# Designing a nanobody against a GIY-YIG nuclease family protein

The target is a GIY-YIG nuclease family protein from Actinomycetes.

Target sequence: MRVKVLQEGPLFKFSDWPNDLVPDIAIGVYTVWHGDMLLYAGMSGRELRPEQLEIQPGQPRKPQGLWTRLRAHASGRRSGDQFNVYICDRLVIPTLTPEQQADLGRGHLSLDQLTRDYIRKHLGYRFLTCTSASKAREIESVVRAGGLRAGPPYLNPLRGPVLGLAVGLESDVVDVESPVMKPG

Starting nanobody, numbered sequentially: QVQLVESGGGLVQAGGSLRLSCAASGRTSSPLAMGWFRQAPGKEREFVAVVNIVLDTIDYAHSVKGRFTISRDNAKNTVYLQMNSLKPEDTAVYYCAVARLEPGGEIRYYWGQGTQVTVSS

Backbone model:
Amino acid sequence: MRVKVLQEGPLFKFSDWPNDLVPDIAIGVYTVWHGDMLLYAGMSGRELRPEQLEIQPGQPRKPQGLWTRLRAHASGRRSGDQFNVYICDRLVIPTLTPEQQADLGRGHLSLDQLTRDYIRKHLGYRFLTCTSASKAREIESVVRAGGLRAGPPYLNPLRGPVLGLAVGLESDVVDVESPVMKPG
Amino acid sequence: QVQLVESGGGLVQAGGSLRLSCAASGRTSSPLAMGWFRQAPGKEREFVAVVNIVLDTIDYAHSVKGRFTISRDNAKNTVYLQMNSLKPEDTAVYYCAVARLEPGGEIRYYWGQGTQVTVSS
């Protein structure tokens, strides 16, 4: 399986979801992009059995694996979707105005909707299919470790104290605590 | 890292216009917002205008709404502030700022050195 597809393959927009080119039942790996910036990498289909991958002509089949994962990301719903939580926490929430924050408290604005709007307007994805979950997991690990030319994903690099501590120690540049995104 | 270079400041008579530019260089691929702040002598730094890339919105401080226009060049990682109908109270050092997503999900803020705008009566 060519890992390069995850950076050099067709870029599909979330605004075009659903996407008939994504198999409805598949094990695979995907990458999520804002322009040239790799935001996230994941895999899906871990629980699919080999017989479920076989095409059964004339039988309707519920989507599983890649399709359902990418649908969930496209929806912007944070419940049960780590990608949507990360997008909301790291991009949406820090950019809210005080009026928008008040509107969230009043129920007039939804974090899930803001997250969906950002994803559909700015983000695209690439994917590949795998014949086994172990292969998908291997490819995902390579991508998360920085195996693509774009480097590791910004939102889900290697987890644990090593990456967190290193990033924190290297961020001595910030001079000013005033957030750019606070309207006056 | 990111370097911000402001230009376009100077001395102008009241009622005049200036156009500020801020060019970002270095790691420019992940801005969440770009904007302008200003600081007059003896006063706190205050918000002027912002392009919010995540929410796709533009906002202005009340004191400049209708007179100032922020815009962004799609290709050049450059933000502009068109300042019209300038008043002596607009006299300040104007700072460009960028908020960026960093690897690991941290948000970092970068500031330019500032450019002086002086509006004489």

Nothing here rests on measurement; every structure and outcome is predicted.

## Contacts across the binding loops

Binder Val50 (CDR2) and Tyr110 (CDR3) make no lasting target contact. Does Val50Ser + Tyr110Arg raise binding?

Prediction: It doesn't; binding is flat, and the starting design remains the incumbent. Ser50 hydrogen-bonds to the backbone of target Met181, but the binder shifts and its Ala99 loses that residue, perhaps cancelling the gain.

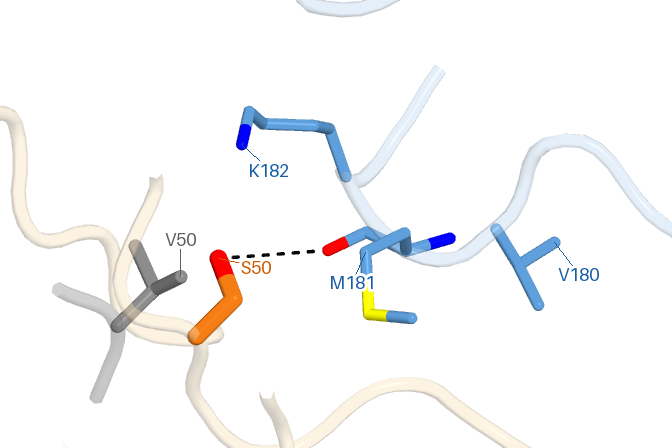
Val50Ser near target Val180, Met181 and Lys182, with the old side chain gray, the new one orange and target residues blue. Throughout, dashed lines are the polar contacts of just the one model drawn; a bond that most other predictions lack is treated as absent in the text.

Binder Ser30 (CDR1) grazes target Met37, and the backbone of Ile53 (CDR2) bonds to target His122. What happens to affinity with Ser30Thr + Ile53Leu?

Prediction: Affinity rises, and both swaps are carried forward. Thr30 rests against target His34, Leu53 keeps the backbone bond, and binder Asp56 gains a hydrogen bond to His122. These additions apparently outweigh lost contacts with target Met181.

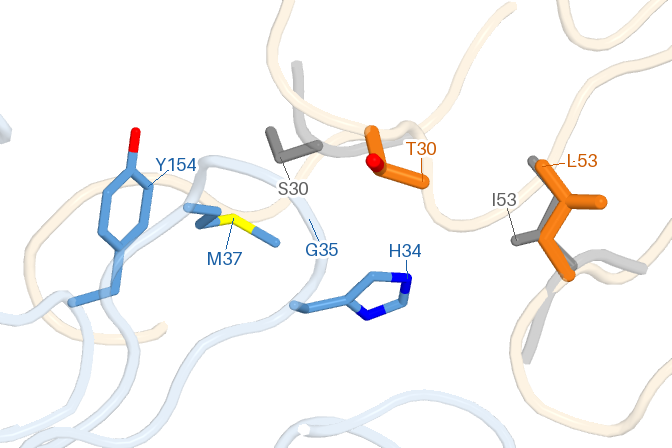
Ser30Thr + Ile53Leu, with target His34, Met37 and Tyr154.

Binder Ile58 (CDR2) has no regular partner, and Glu102 (CDR3) only brushes target Tyr154. Is Ile58Thr + Glu102Leu a gain-of-affinity change?

Prediction: No, affinity is unchanged. Despite some repositioning, neither new side chain engages further, suggesting both positions are peripheral.

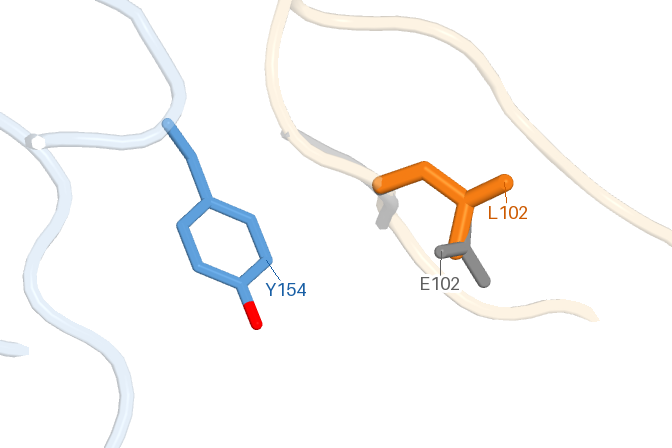
Glu102Leu beside target Tyr154.

Binder Val54 (CDR2) nestles against target Leu91, Thr95 and Tyr118, while Glu106 (CDR3) skims target Arg90 and residues 159–161. Would Val54Asn + Glu106Arg be a stronger or weaker candidate?

Prediction: Weaker, it seems. Asn54 hydrogen-bonds to the target's Leu91 backbone and His122, and Arg106 reaches target Gly160, but the binder moves and Asp56 loses its His122 bond. A polar amide may suit this largely hydrophobic patch poorly.

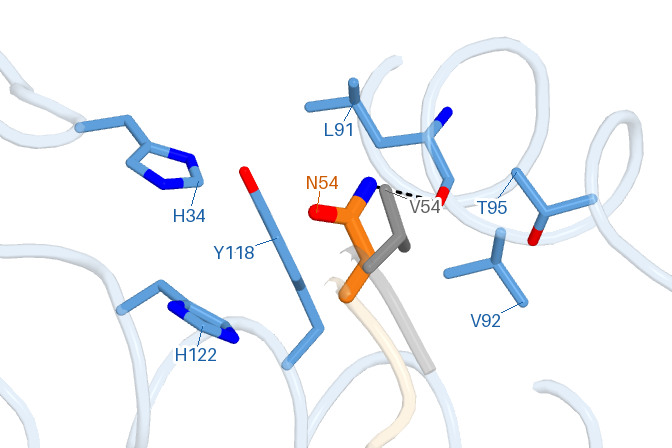
Val54Asn among target Leu91, Val92, Thr95, Tyr118 and His122.

Binder Leu53 bonds to target His122 through its backbone, and Val98 (CDR3) lightly touches target Met181. What is the expected affinity change for Leu53Phe + Val98Ile?

Prediction: None to speak of. Phe53 preserves the bond, which needs no particular side chain, and Ile98 finds no partner. A new bond from binder Tyr109 to the target's Leu163 backbone brings no evident benefit.

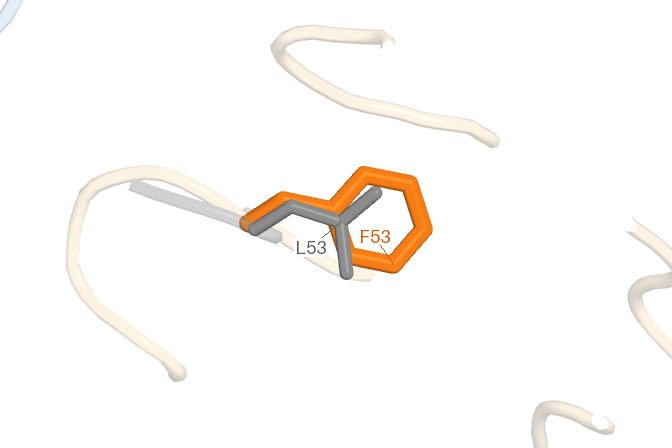
Leu53Phe, with no target residue near enough to draw.

Binder Asp56 (CDR2) forms a salt bridge with target Lys121 and a hydrogen bond with His122; Glu102 brushes target Tyr154. With Asp56Ser + Glu102Phe, would the complex be more or less stable?

Prediction: Less stable. Ser56 hydrogen-bonds to Lys121 but gives up the charge pairing and the His122 bond, the likeliest cause. Phe102 adds nothing, and binder Thr30 and Leu55 slip off target His34 and Leu96, respectively.

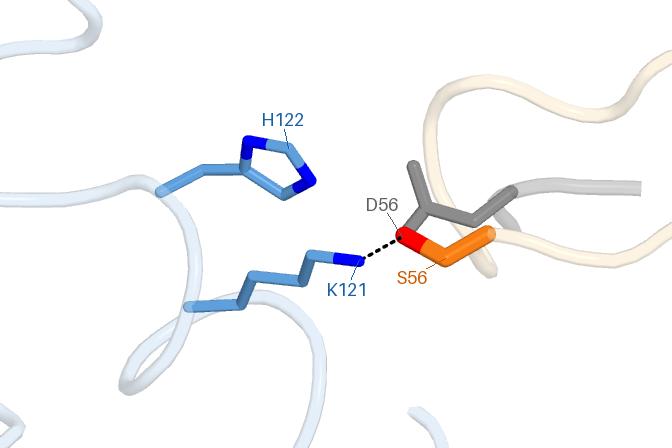
Asp56Ser beside target Lys121 and His122.

## The helix around target Leu91 and the loop around Tyr154

Binder Thr30 touches target His34; in CDR3, Ala99 grazes target Leu165 and Met181, and Ile107 leans on target Pro94. Does Thr30Leu + Ala99Leu + Ile107Val raise binding?

Prediction: It does, by a wide margin, and this variant becomes the incumbent. Leu30 spans target His34 and Met37, Leu99 reaches Pro94, and Val107 meets Arg90 and Pro94. As the binder resettles, its Thr28 backbone bonds to target Tyr154 and its Leu101 meets target Leu155, though some contacts lapse, including the Leu53 backbone bond. Better nonpolar packing probably explains the gain, but no single swap can be credited.

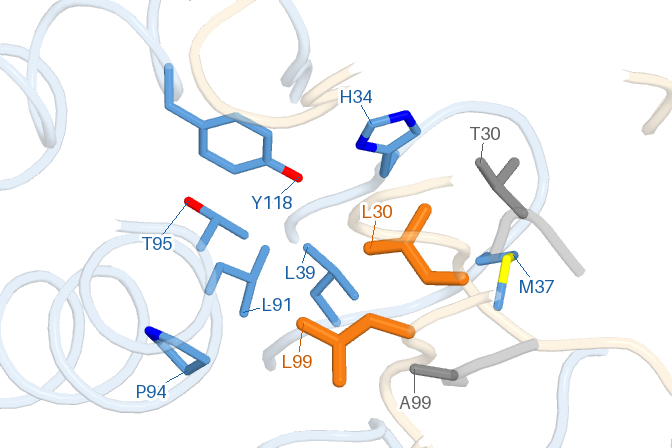
Thr30Leu + Ala99Leu, with target His34, Met37, Leu91 and Pro94.

Binder Leu55 (CDR2) contacts target Leu114. In CDR3, the Gly104 backbone bonds to target Tyr154 and Arg159, and the Gly105 backbone to target Arg90 and Tyr154. What happens to affinity with Leu55Arg + Gly104Leu + Gly105Tyr?

Prediction: Affinity falls steeply. No reliable binding arrangement emerges, so new contacts are unknown. Bulky replacements may distort the glycine turn, and arginine is an unlikely partner for leucine.

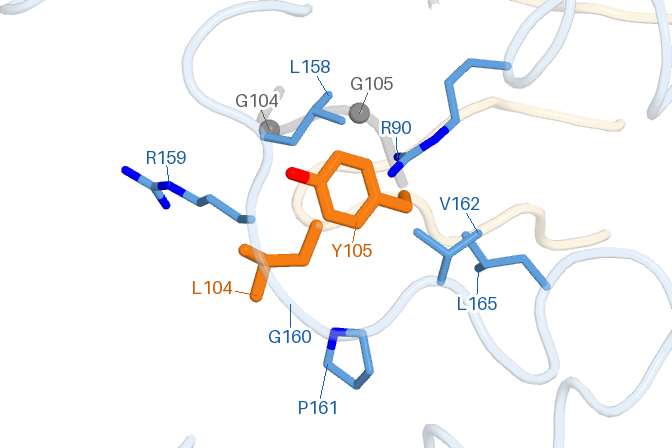
Gly104Leu + Gly105Tyr overlaid on the incumbent's pose, near target Arg90, Leu158 and Arg159.

Binder Leu32 (CDR1) lies against target Leu91, and Pro103 (CDR3) against target Tyr154. Is Leu32Gln + Pro103Leu a gain-of-affinity change?

Prediction: No, it reduces affinity. Both contacts survive a shift, Gln32 bonds to the target's Arg90 backbone, and Leu103 adds target Pro152. The contacts don't explain the loss; burying an amide or loosening the turn might.

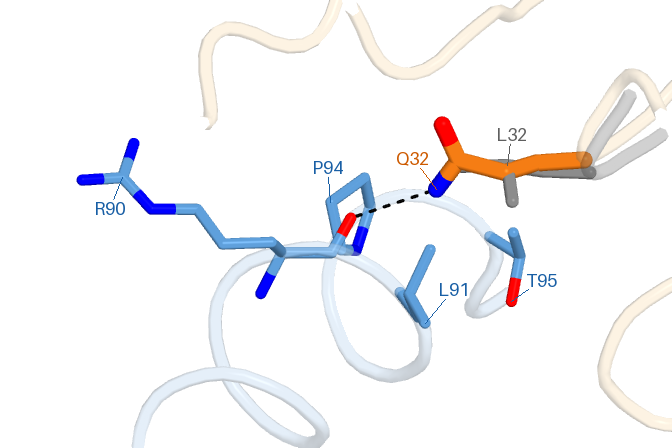
Leu32Gln beside target Arg90, Leu91, Pro94 and Thr95.

Binder Asn52 (CDR2) hydrogen-bonds to target Thr95, while Val54 sits among target Leu91, Val92, Thr95 and Tyr118. Would Asn52Ile + Val54Lys be a stronger or weaker candidate?

Prediction: Much weaker, it seems. The nanobody docks differently, with Ile52 at target Tyr154 and Lys54 disengaged. Isoleucine's side chain cannot hydrogen-bond and lysine brings charge to a greasy patch, so either could dislodge CDR2.

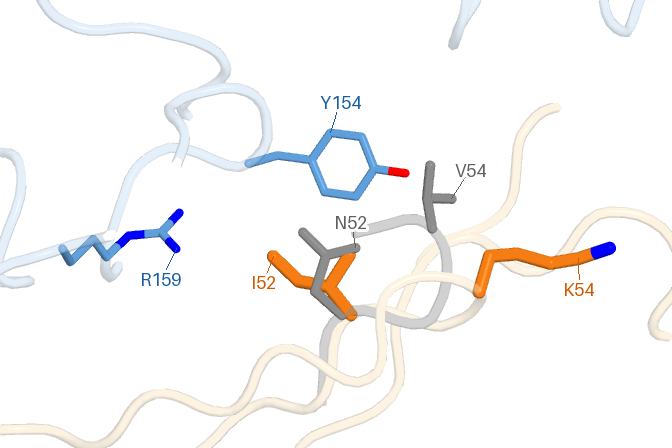
Asn52Ile + Val54Lys near target Tyr154 and Arg159, with the incumbent overlaid on the variant's pose.

Binder Leu30 covers target His34 and Met37, Asn52 holds target Thr95, and Asp56 pairs with target Lys121 and His122. What is the expected affinity change for Leu30Phe + Asn52Phe + Asp56Asn?

Prediction: A decrease. The binding mode changes again: Phe52 lands on target Pro152, Tyr154 and Pro157, while Phe30 and Asn56 lose their partners. The polar anchors of CDR2 plausibly help set the orientation.

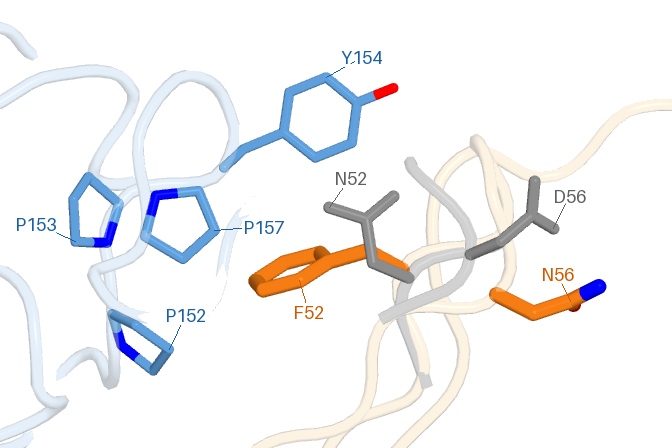
Asn52Phe + Asp56Asn near target Pro152, Tyr154 and Pro157, with the incumbent overlaid on the variant's pose.

Binder Leu53 now just grazes target His122, while Gly104 and Gly105 make their backbone bonds around target Tyr154. With Leu53Ser + Gly104Trp + Gly105Val, would the complex be more or less stable?

Prediction: Far less stable. Trp104 and Val105 touch much new surface, including target Pro157, and keep the Tyr154 bonds, but the binder shifts and the bond to target Arg159 disappears. Strain in the turn may outweigh the extra contact.

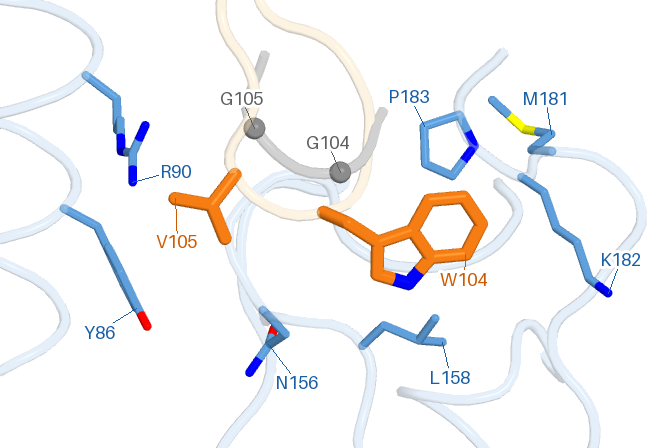
Gly104Trp + Gly105Val among target Tyr86, Arg90, Asn156, Leu158 and Pro183.

## The strand patch at target Met37 and the surrounding loops

Binder Leu30 covers target His34 and Met37; in CDR3, Glu106 skims target Arg90 and Arg108 has no partner. Does Leu30Arg + Glu106Arg + Arg108Tyr raise binding?

Prediction: It doesn't; it lowers it. Arg30 keeps His34 but loses Met37, Arg106 and Tyr108 engage nothing, and binder Thr28 releases target Tyr154, though minor contacts form elsewhere. Position 30 may prefer an aliphatic group, and Arg106 also puts positive charge near Arg90.

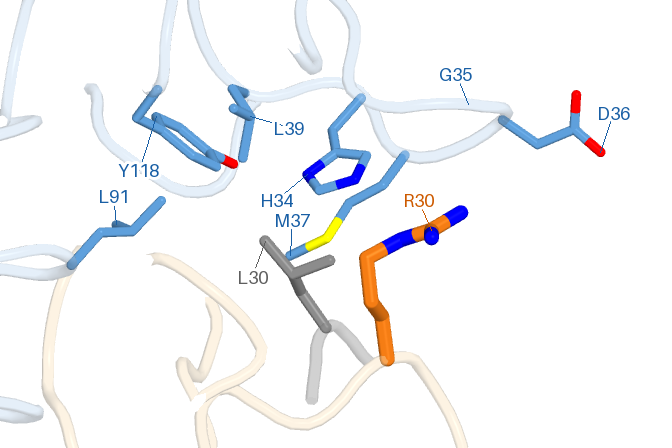
Leu30Arg near target His34, Asp36, Met37 and Leu39.

From the same contacts at binder Leu30 and Arg108, what happens to affinity with Leu30Ile + Arg108Asn?

Prediction: Affinity holds steady, and the incumbent stays. Ile30 retains target His34 and Met37 and adds Leu39 and Tyr154, while Asn108 remains free. Either branched hydrophobic residue appears to serve.

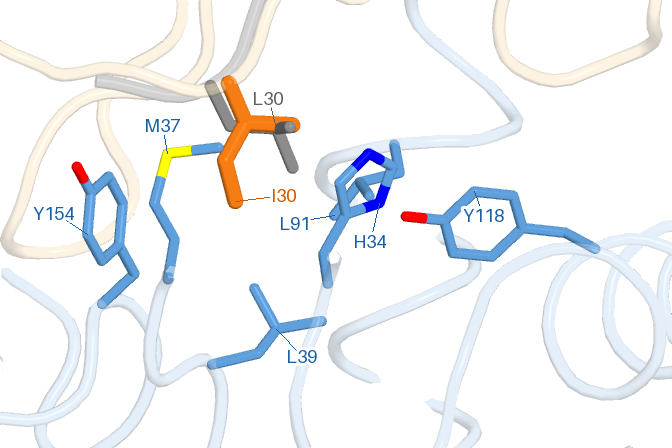
Leu30Ile among target His34, Met37, Leu39 and Tyr154.

Binder Ser29 (CDR1) brushes target Met37 and Tyr154, Leu53 grazes target His122, and Leu55 contacts target Leu114. Is Ser29Pro + Leu53Phe + Leu55Met a gain-of-affinity change?

Prediction: No, it reduces affinity sharply. Met55 adds target Val92, but the binder shifts, losing hydrogen bonds from Thr28 to target Tyr154 and from Asn52 to target Thr95. Phe53 seemed harmless earlier, so suspicion falls on proline constraining CDR1 or methionine displacing CDR2.

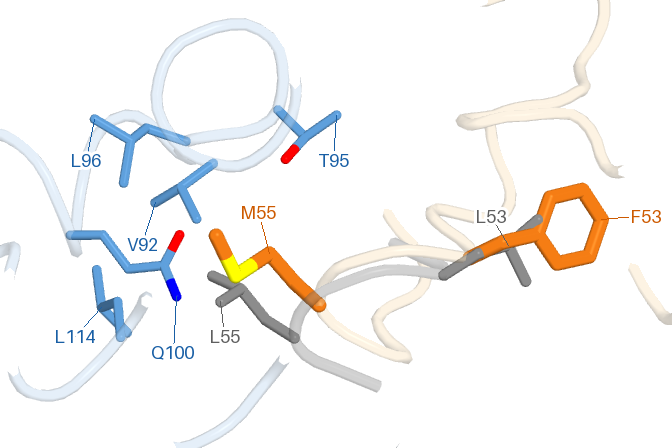
Leu53Phe + Leu55Met, with target Val92, Thr95, Leu96 and Leu114.

In CDR3, binder Leu101 fits between target Leu91, Tyr154 and Leu155, while Tyr109 is unengaged. Would Leu101Phe + Tyr109Phe be a stronger or weaker candidate?

Prediction: Weaker, it seems. Phe101 additionally reaches target Met37 and Leu39, and Phe109 meets target Leu165, but the binder moves and its Val107 leaves target Arg90. The ring at 101 may be too bulky.

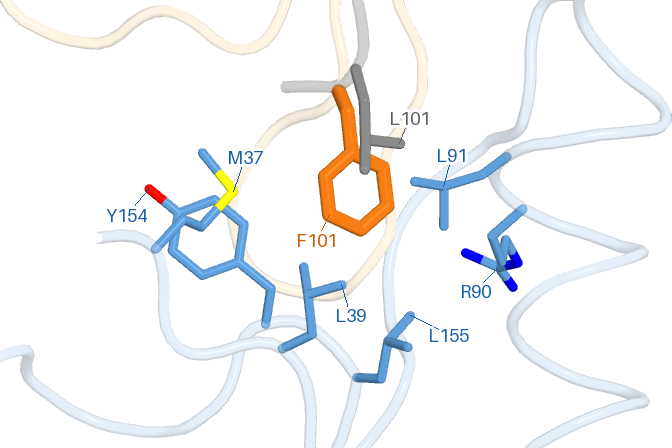
Leu101Phe among target Met37, Leu39, Leu91, Tyr154 and Leu155.

Binder Ser29 brushes target Met37 and Tyr154, Gly104 bonds to the target's Tyr154 and Arg159 backbones, and Arg108 is free. What is the expected affinity change for Ser29Phe + Gly104Ser + Arg108Gln?

Prediction: A decrease. Phe29 and Gln108 gain nothing, Ser104 forfeits the backbone bonds, and binder Thr28 and Gly105 lose theirs to Tyr154. Even a small side chain at 104 may upset the turn.

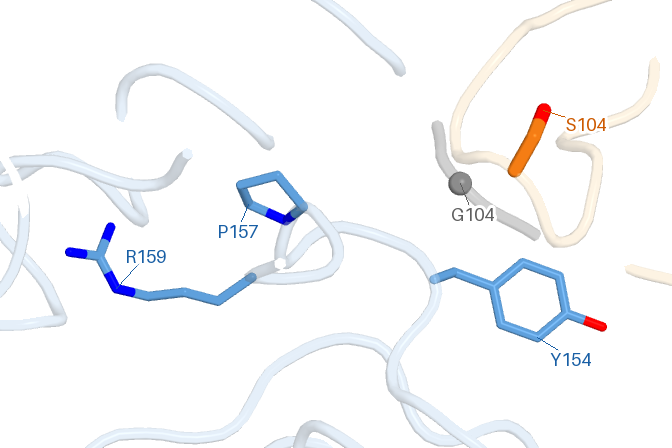
Gly104Ser near target Tyr154, Pro157 and Arg159.

Binder Leu32 lies against target Leu91, Leu99 against target Pro94, and Gly104 bonds to target Tyr154 and Arg159. With Leu32Gln + Leu99Ile + Gly104Ala, would the complex be more or less stable?

Prediction: Much less stable. Gln32 again bonds to target Arg90 and Ile99 keeps Pro94, but Ala104 trades its backbone bonds for contact with target Leu158, and binder Thr28 releases Tyr154. Glycine's loss is a likely contributor, although Gln32 has also accompanied a decline before.

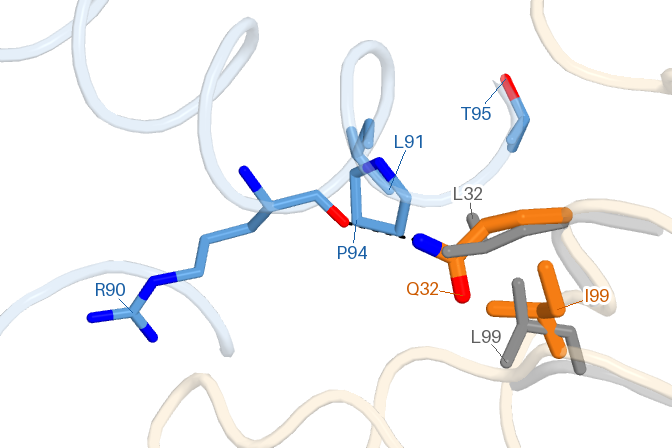
Leu32Gln + Leu99Ile beside target Arg90, Leu91, Pro94 and Thr95.

## What this target wants

The best design carries Ser30Leu + Ile53Leu + Ala99Leu + Ile107Val. It is predicted to bind far better than the start, with a confidently modelled interface.

Final sequence: QVQLVESGGGLVQAGGSLRLSCAASGRTSLPLAMGWFRQAPGKEREFVAVVNLVLDTIDYAHSVKGRFTISRDNAKNTVYLQMNSLKPEDTAVYYCAVLRLEPGGEVRYYWGQGTQVTVSS

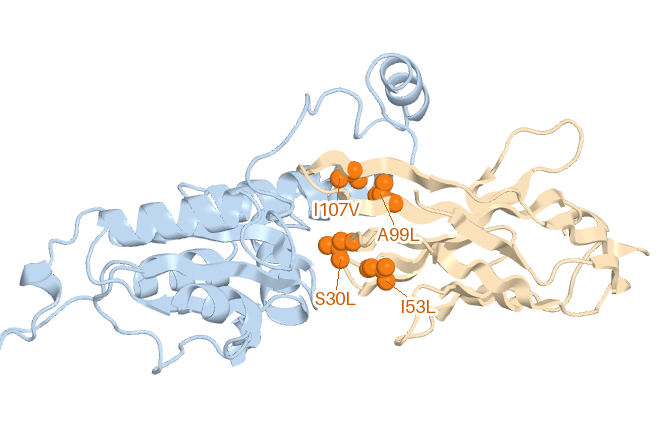
The final complex, with the target pale blue, the binder pale orange and side chains that differ from the start as orange spheres.

The predictions favor medium-sized aliphatic side chains on the target's nonpolar surfaces. Binder position 30 takes leucine or isoleucine against target His34 and Met37. Binder Leu32, Val54 and Leu101 surround target Leu91, binder Leu99 and Val107 cover target Pro94, and binder Leu55 meets target Leu114.

They also favor keeping the polar anchors: binder Asn52 at target Thr95, binder Asp56 at target Lys121 and His122, and the backbone bonds from binder Thr28 and the Pro103-Gly104-Gly105 turn around target Tyr154. Every variant replacing Gly104 fares worse in the predictions, though always alongside other swaps.

The predictions discourage side chains on those glycines, polar residues at binder positions 32 and 54, and large rings at 52 and 101. Extra contacts seem to be worth little when they come at the cost of the existing anchors.